# Side-chain edits in a minibinder against a DtxR-type protein

The target is an HTH DtxR-type domain-containing protein from Nitrososphaerota. Its site is a mostly helical surface that mixes hydrophobic and charged side chains.

Target sequence: MSKLSPRRIDYLIAVFKCSKGKGYARQREIIEELGIAKPTASLMIKKLREEGYLEIRERRIFLDKKGEKMIEEALWKHGVLENAFVKLGLSSREACEISWRILDRVPSKIVERIWRNIGMPDRCPCGYLLPTGDREDILNFEVCKASDSLRRYGSDRSKSD

Starting minibinder, 63 residues: MSENEFDALQRAVLKKFGGGKKIDKGLARLFLMIIEEVAKQEPELYKDPKYIASRKLMKKFAQ

Predicted complex (target, then binder):
């Protein structure tokens, strides 16, 4: 159906993006990034904190270790699937966008099999490094530009291309 | 909104390879791994004409 709620990973990515340069995000920034209502954001952010993904202090929202790990996995899945879809003939934009929408529906074990079958790339087609266990800081990774598309959860499609 | 997000992938594959152009066996198997995993979580896809067509096409090449 057309009613799509942001997933846990969408919130965590929003926190990650809004934290760049200062180490925390504010609820207002997450609301704007996701294009959602304040009560909706407040409820999910509270839930994510209770589940150990986020920490909140004096209205500053921090990624916790569990949140960072989920983001790392998501960025890896996204980059692998993106590479696979380019090989299947999708444009880089299509590959990036579709991969972002389906990554939580493909188990990591299957993504790893895909990765091996396509030659174990270390970068997404956008040129960003894929996370490995060897990186010091998750905050050095970039989220693909297609995931920056406005209103992917609303009815507004003005920026989809 | 009638079109699900997965449709774009299936349309692209059918457009590129549905006209007789060959695909690498490994890529066909890759596609099948992806769409089968998604369909397990969204069983309505098993009845979707695009899913049925793209799977049939890719099974042919995966052999």
């Amino acid at each position: 159906m057309s009613k799509l709620s942001p997933r846990r990973i969408d919130y965590l990515i929003a926190v990650f993006k809004c934290s760049k340069g200062k180490g925390y995000a504010r609820q207002r920034e997450i609301i704007e990034e996701l294009g959602i209502a304040k009560p909706t954001a407040s409820l999910m952010i509270k839930k994510l904190r209770e589940e150990g993904y986020l920490e909140i202090r004096e209205r500053r929202i921090f990624l916790d270790k569990k949140g960072e790990k989920m983001i790392e996995e998501a960025l890896w899945k996204h980059g692998v699937l993106e590479n696979a879809f380019v090989k299947l003939g999708l444009s880089s934009r299509e590959a990036c966008e579709i991969s972002w929408r389906i990554l939580d529906r493909v188990p990591s074990k299957i993504v790893e099999r895909i990765w091996r079958n396509i030659g174990m790339p270390d970068r997404c087609p956008c040129g960003y490094l894929l996370p490995t266990g060897d990186r010091e800081d998750i905050l050095n990774f970039e989220v693909c530009k297609a995931s920056d598309s406005l209103r992917r959860y609303g009815s507004d499609r003005s920026k989809s291309d | 909104m009638s079109e699900n997000e997965f449709d774009a992938l299936q349309r692209a594959v059918l457009k590129k390879f549905g006209g007789g152009k060959k695909i690498d066996k490994g890529l066909a198997r890759l596609f099948l791994m992806i769409i089968e995993e998604v369909a397990k979580q969204e069983p309505e896809l098993y009845k979707d004409p695009k899913y049925i067509a793209s799977r049939k096409l890719m099974k042919k090449f995966a052999q």

Binder helix 1 lies against target F85, L90, I98 and I102, while helix 2 runs past target L88, I114 and I110 toward R105. All structures and binding outcomes here are computed, and none is measured. Each step edits the incumbent, the best design so far.

## 1. F17Y

F17, in binder helix 1, only grazes target L88. Predicted affinity after F17Y is improved, and the edit is carried forward.

Y17 makes the same marginal contact. Its hydroxyl may suit a partly exposed position, but the contacts do not explain the gain.

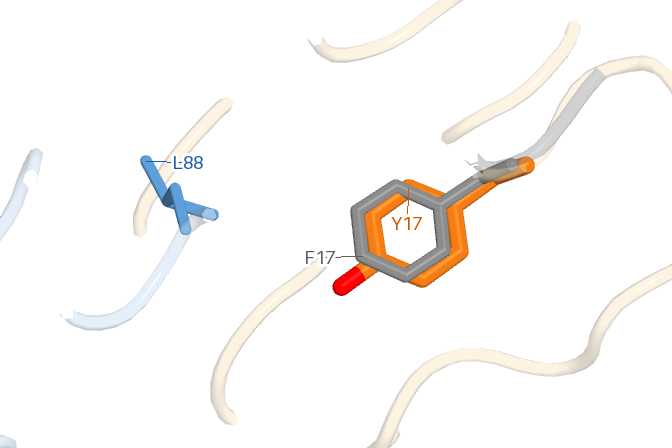
F17Y beside target L88, with the old side chain in gray, the new one in orange and target residues in blue. These views use one predicted model apiece and draw its polar contacts as dashes; the text goes by what most predictions agree on, which may be fewer bonds.

## 2. Q41E

Q41, in helix 2, rests against target R105 and hydrogen-bonds to its backbone. The modelled effect of Q41E is reduced engagement, so the incumbent stays.

E41 touches target P107 instead, while binder L9 loses target L90 and binder E37 loses P107. Glutamate lacks the amide's hydrogen-bond donor, but the cost may lie in these wider shifts rather than in that bond.

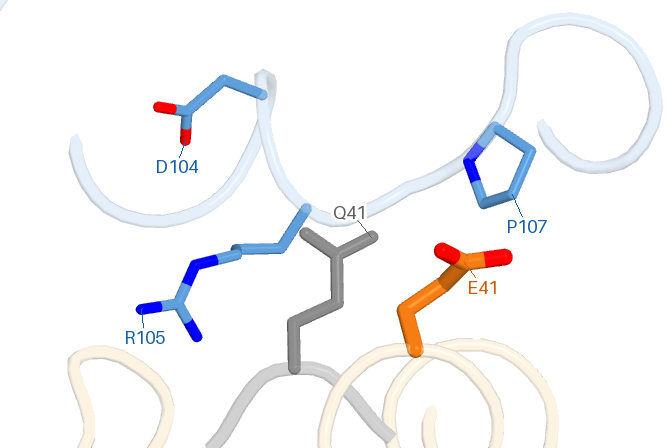
Q41E with target D104, R105 and P107.

## 3. F6L and M33D

F6, in helix 1, contacts target I102, and M33, in helix 2, lies against target R113. Once F6L and M33D are introduced, the design is predicted to bind far more tightly, and both are kept.

L6 retains I102, D33 forms a salt bridge with R113, and binder L30 gains target L88. Pairing a carboxylate with arginine plausibly helps, but this step cannot divide the credit between the edits.

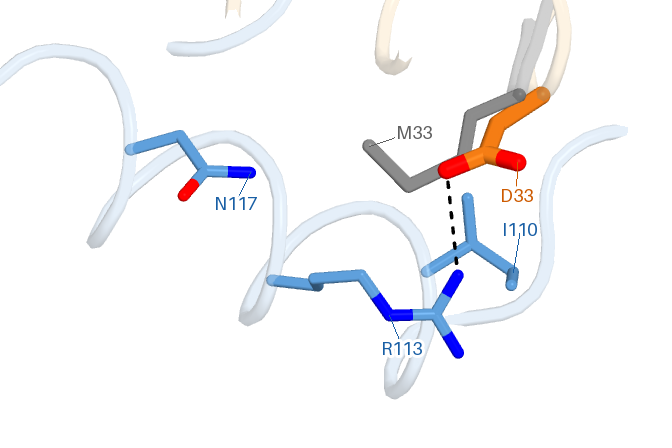
M33D with target I110, R113 and N117.

## 4. L9F

L9, in helix 1, sits among target F85, L88 and L90. With L9F in place, the incumbent is expected to be matched as a binder, and L9 stays.

F9 keeps F85 and L88 but loses L90, and other contacts are both gained and lost. The hydrophobic patch appears to accept a ring without rewarding it.

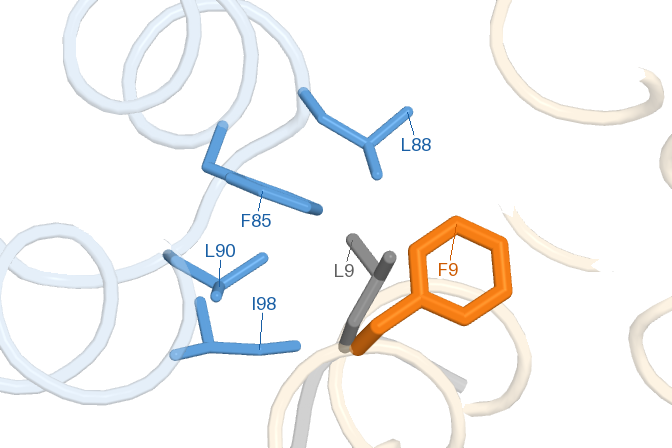
L9F with target F85, L88, L90 and I98.

## 5. D33W

Binder D33 holds the salt bridge to target R113. Computed affinity after D33W is greatly reduced, and the edit is dropped.

W33 lies against target R105, V106 and P107 instead, and binder L30 loses target L88. Beyond removing the charge pair, the indole probably fits poorly in the space that aspartate occupies.

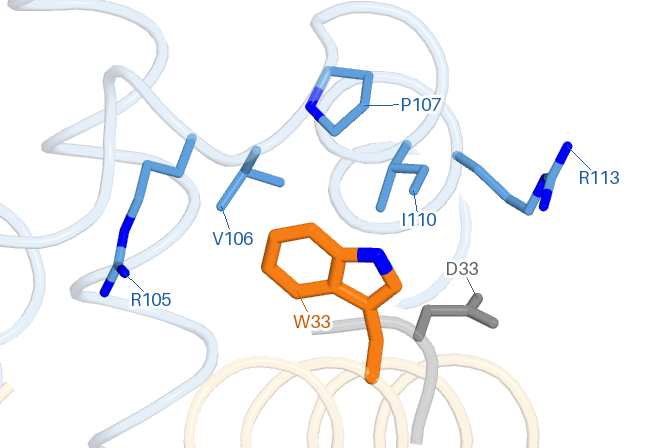
D33W with target R105, V106, P107, I110 and R113.

## 6. E37D

E37, in helix 2, lies across target P107 and I110. The predicted effect of E37D is a large loss of engagement, so E37 stays.

D37 touches only P107, and binder L30 loses target L88. The charge is unchanged, which suggests that glutamate's extra methylene matters for reaching I110.

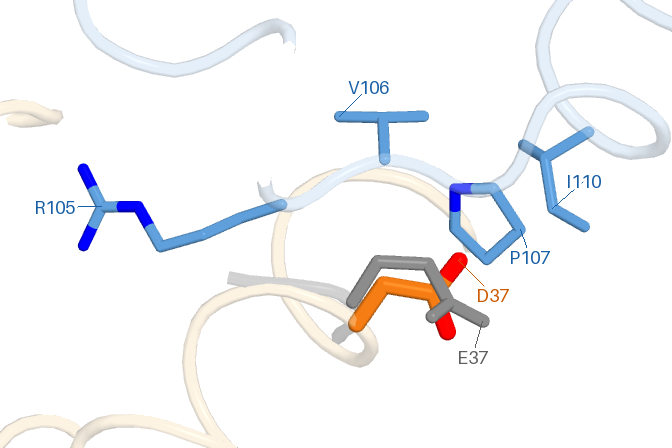
E37D with target R105, V106, P107 and I110.

## 7. L27W

L27, in helix 2, leans on target K87. Once L27W is introduced, modelled binding becomes much weaker, and the edit is discarded.

W27 meets target A84, L88 and I114. Binder L30 trades L88 for target R113 and N117, and binder I34 loses target L81. The ring likely makes its contacts by displacing its neighbours on the helix.

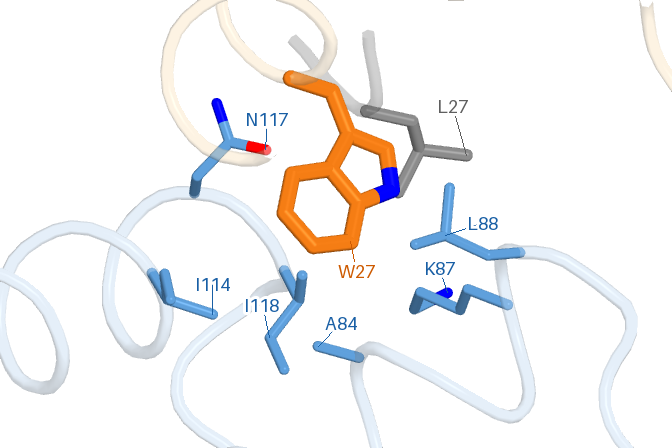
L27W with target A84, K87, L88 and I114.

## 8. L30A

L30, in helix 2, contacts target A84, L88 and I114. With L30A, the incumbent is predicted to be outperformed, and the variant replaces it.

A30 keeps only I114. Binder L27 gains target L88, binder E5 gains target I102, and binder K16 hydrogen-bonds to the backbone of target K87, although binder L6, A8 and A12 lose contacts. A smaller side chain may let the helices settle more favorably.

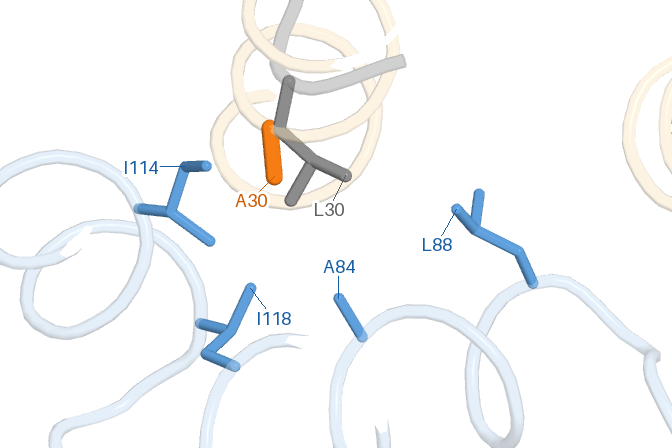
L30A with target A84, L88, I114 and I118.

## 9. D33M and Q41E

Binder D33 now touches target I110 and I114 as well as pairing with R113, and Q41 bonds to the backbone of target R105. Predicted affinity after D33M and Q41E is essentially unchanged, and neither is kept.

M33 lies against I110, R113 and I114, and E41 still touches R105. Both the salt bridge and the hydrogen bond therefore seem dispensable here. Q41E alone is unfavorable in step 2, so either M33 compensates or the changed background matters.

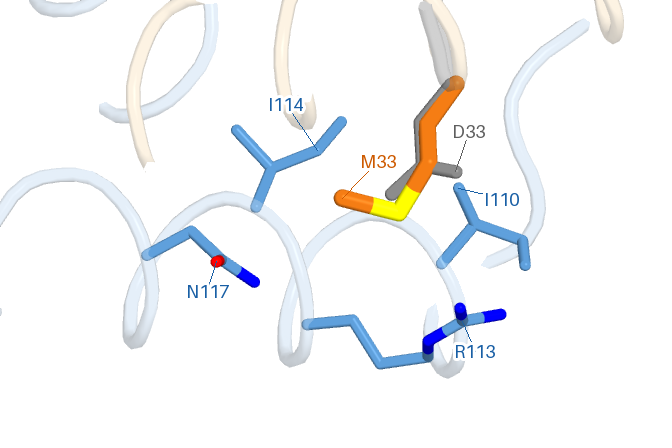
D33M with target I110, R113, I114 and N117.

## 10. V38W

V38, in helix 2, touches target I102. The computed effect of V38W is reduced engagement, and valine stays.

W38 still contacts only I102, while binder E5 loses that residue and binder E37 loses target V106. The added bulk seems to disturb nearby packing without finding a new partner.

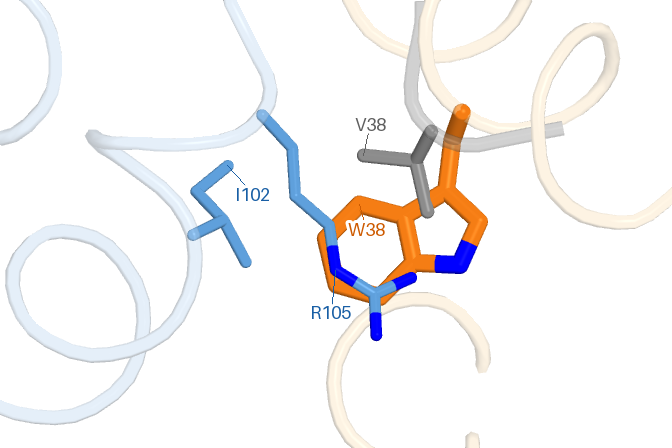
V38W with target I102 and R105.

## 11. E5D

E5, in the loop before helix 1, touches target I102 and forms a salt bridge with target R105. Once E5D is introduced, predicted binding is neither tighter nor weaker, and E5 remains.

D5 keeps these interactions and adds packing and a salt bridge with target R101. An exposed charge pair may gain little over the same groups in water.

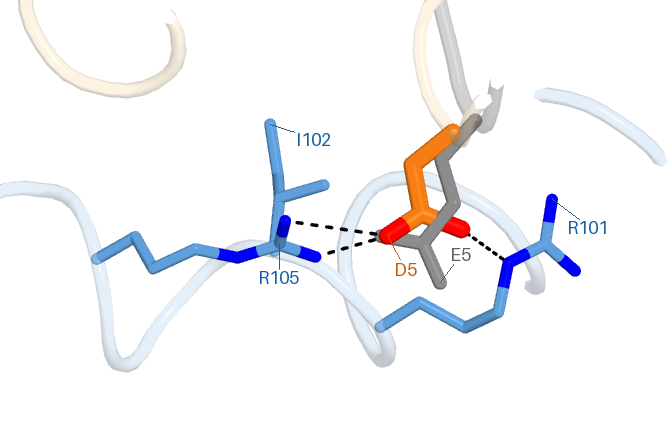
E5D with target R101, I102 and R105.

## 12. D33Y and I34Y

Binder D33 contacts target I110, R113 and I114, and its neighbour I34 nestles among target L81, F85 and I114. Against the D33Y and I34Y variant, the incumbent is predicted to be by far the better binder, and it stays.

The variant cannot be placed reliably on the target, so its contacts are unknown. Crowding by the rings is plausible, but neither edit can be blamed alone.

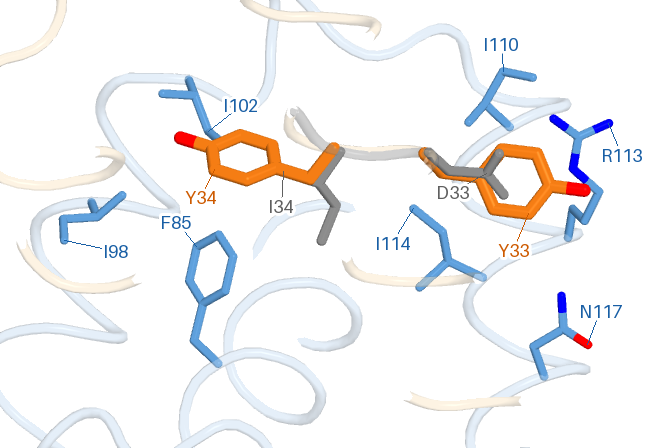
I34Y and D33Y laid onto the earlier design's pose, with target F85, I110, R113 and I114.

## 13. F31Q

F31, in helix 2, rests on target L88. Modelled affinity after F31Q is about the same, and the edit is not kept.

Q31 also contacts L88. Binder Y17 gains a hydrogen bond to the backbone of target K87, and binder E5 loses target I102. An aromatic ring appears unnecessary at position 31.

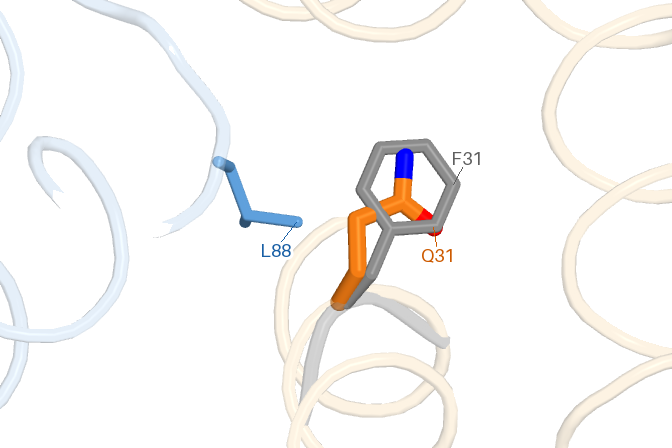
F31Q with target L88.

## 14. Q41D

Binder Q41 touches target R105 and bonds to its backbone. Q41D leaves predicted engagement comparable to that of the incumbent, which is retained.

The shorter D41 scarcely reaches R105, and binder R29 loses target N117. This suggests that neither the lost hydrogen bond nor the negative charge alone explains step 2.

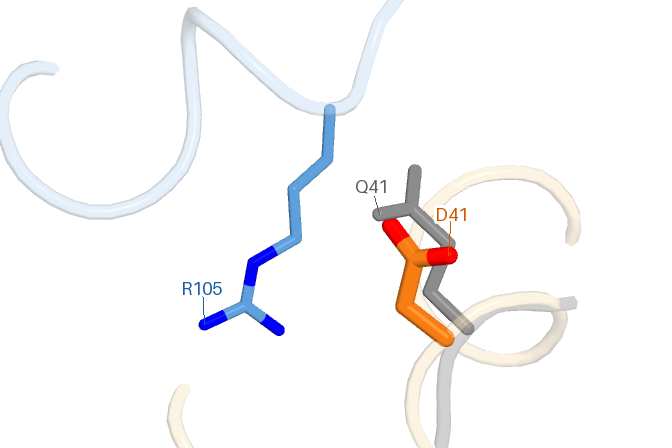
Q41D with target R105.

## 15. V38L

Binder V38 sits against target I102. Once V38L is introduced, the design is expected to bind about as tightly as before, and V38 stays.

L38 keeps I102, while binder D33 loses target I110 and binder E37 loses target V106. The position seems to tolerate a modest increase in size better than it does tryptophan.

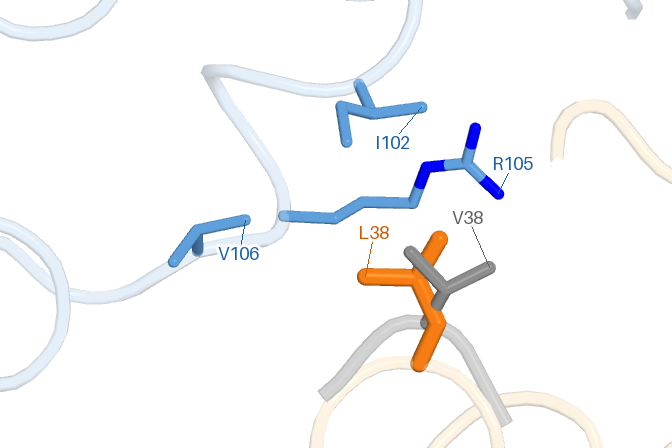
V38L with target I102, R105 and V106.

## 16. Q41M and E42A

Binder Q41 bonds to the backbone of target R105, and E42, in the following loop, forms a salt bridge with the same arginine. With Q41M and E42A, the incumbent is matched in predicted binding, and neither edit is adopted.

M41 lies along R105, and A42 has no stable target contact. These polar interactions may contribute little, or methionine packing may offset their loss.

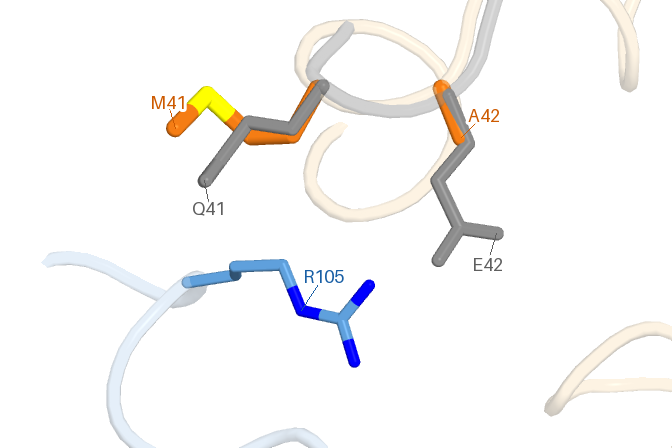
Q41M and E42A with target R105.

## 17. I23V

I23, in the loop between helices 1 and 2, just brushes target L88. Computed affinity after I23V is essentially unchanged, and I23 remains.

V23 makes no lasting contact with the target. Trimming such a peripheral side chain probably removes little of value.

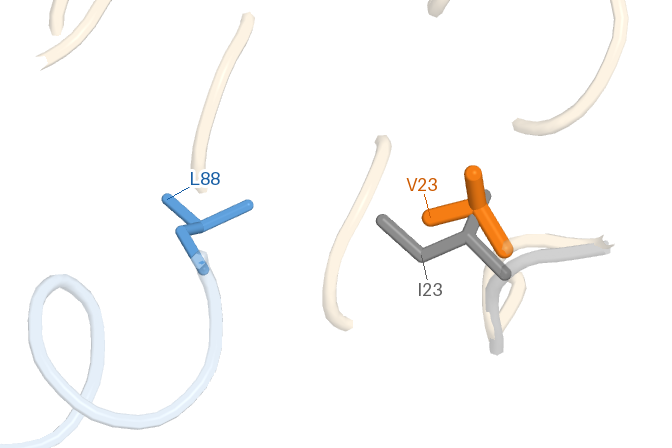
I23V with target L88.

## 18. D33T

Binder D33 pairs with target R113 and touches target I110 and I114. D33T has little effect on modelled engagement, and the incumbent stands.

T33 keeps only I114, and binder R29, A30 and E37 lose contacts too. As in step 9, the salt bridge appears replaceable, which cautions against crediting it with the gain in step 3.

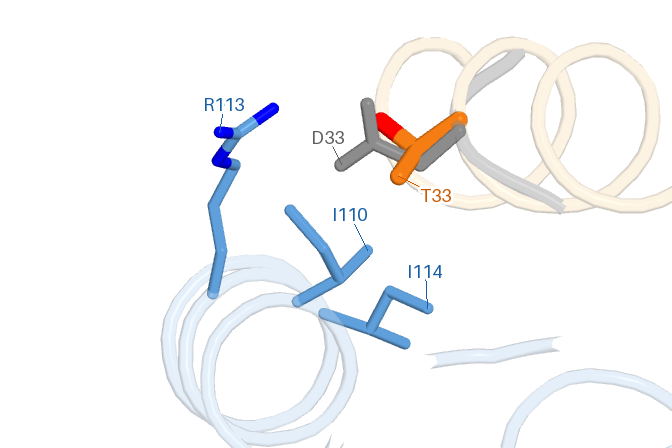
D33T with target I110, R113 and I114.

## 19. A8G and A30F

A8, in helix 1, lightly touches target L90, E94 and I98, while binder A30 contacts target I114. Once A8G and A30F are introduced, predicted binding becomes far weaker, and both are dropped.

G8 only grazes I98. F30 reaches target I114, N117 and I118, while binder E5, L27 and R29 lose contacts. The ring may undo the fit gained in step 8, and glycine may destabilize helix 1, but the effects are not separated.

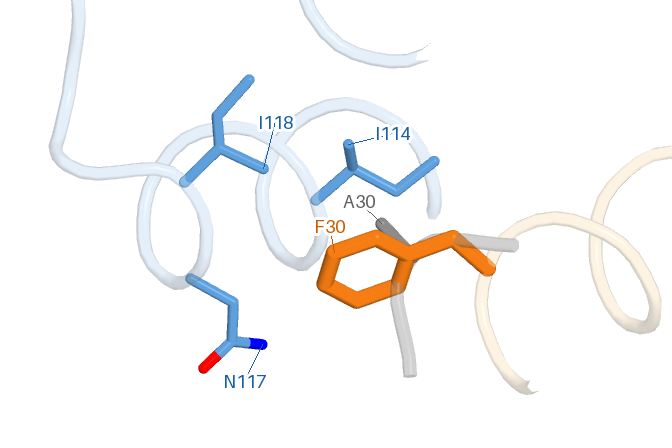
A30F with target I114, N117 and I118.

## The best design and what the target favors

The best design is the incumbent from step 8, which carries F6L, F17Y, L30A and M33D. It is predicted to bind far better than the start, and its interface is modelled with confidence.

Final sequence: MSENELDALQRAVLKKYGGGKKIDKGLARAFLDIIEEVAKQEPELYKDPKYIASRKLMKKFAQ

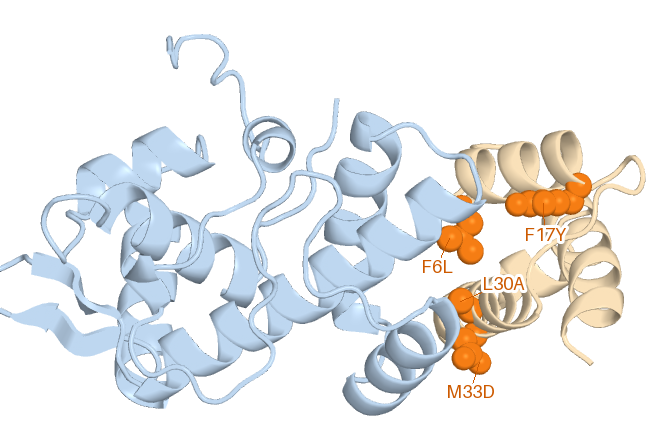
The final complex, with the target in pale blue, the binder in pale orange and side chains that differ from the start as orange spheres.

The predictions favor hydrophobic cover for target L81, F85, L88, L90 and I114, supplied by binder L9, V13, L27, A30 and I34. Position 9 accepts leucine or phenylalanine, and position 31 accepts phenylalanine or glutamine. Alanine is preferred to leucine at 30, and tyrosine to phenylalanine at 17. Position 37 favors the reach of glutamate toward target I110, and position 38 suits valine or leucine against target I102.

The polar contacts are more forgiving. Binder L6 and D33 are favored as a pair, although threonine also serves at 33. Binder E5, Q41 and E42 surround target R105 and tolerate several replacements, with Q41E on its own the exception.

The predictions chiefly disfavor shortening E37 and adding large rings along helix 2. Tryptophan at 27, 33 or 38 lowers predicted binding, as do the paired edits that place tyrosines at 33 and 34 or phenylalanine at 30.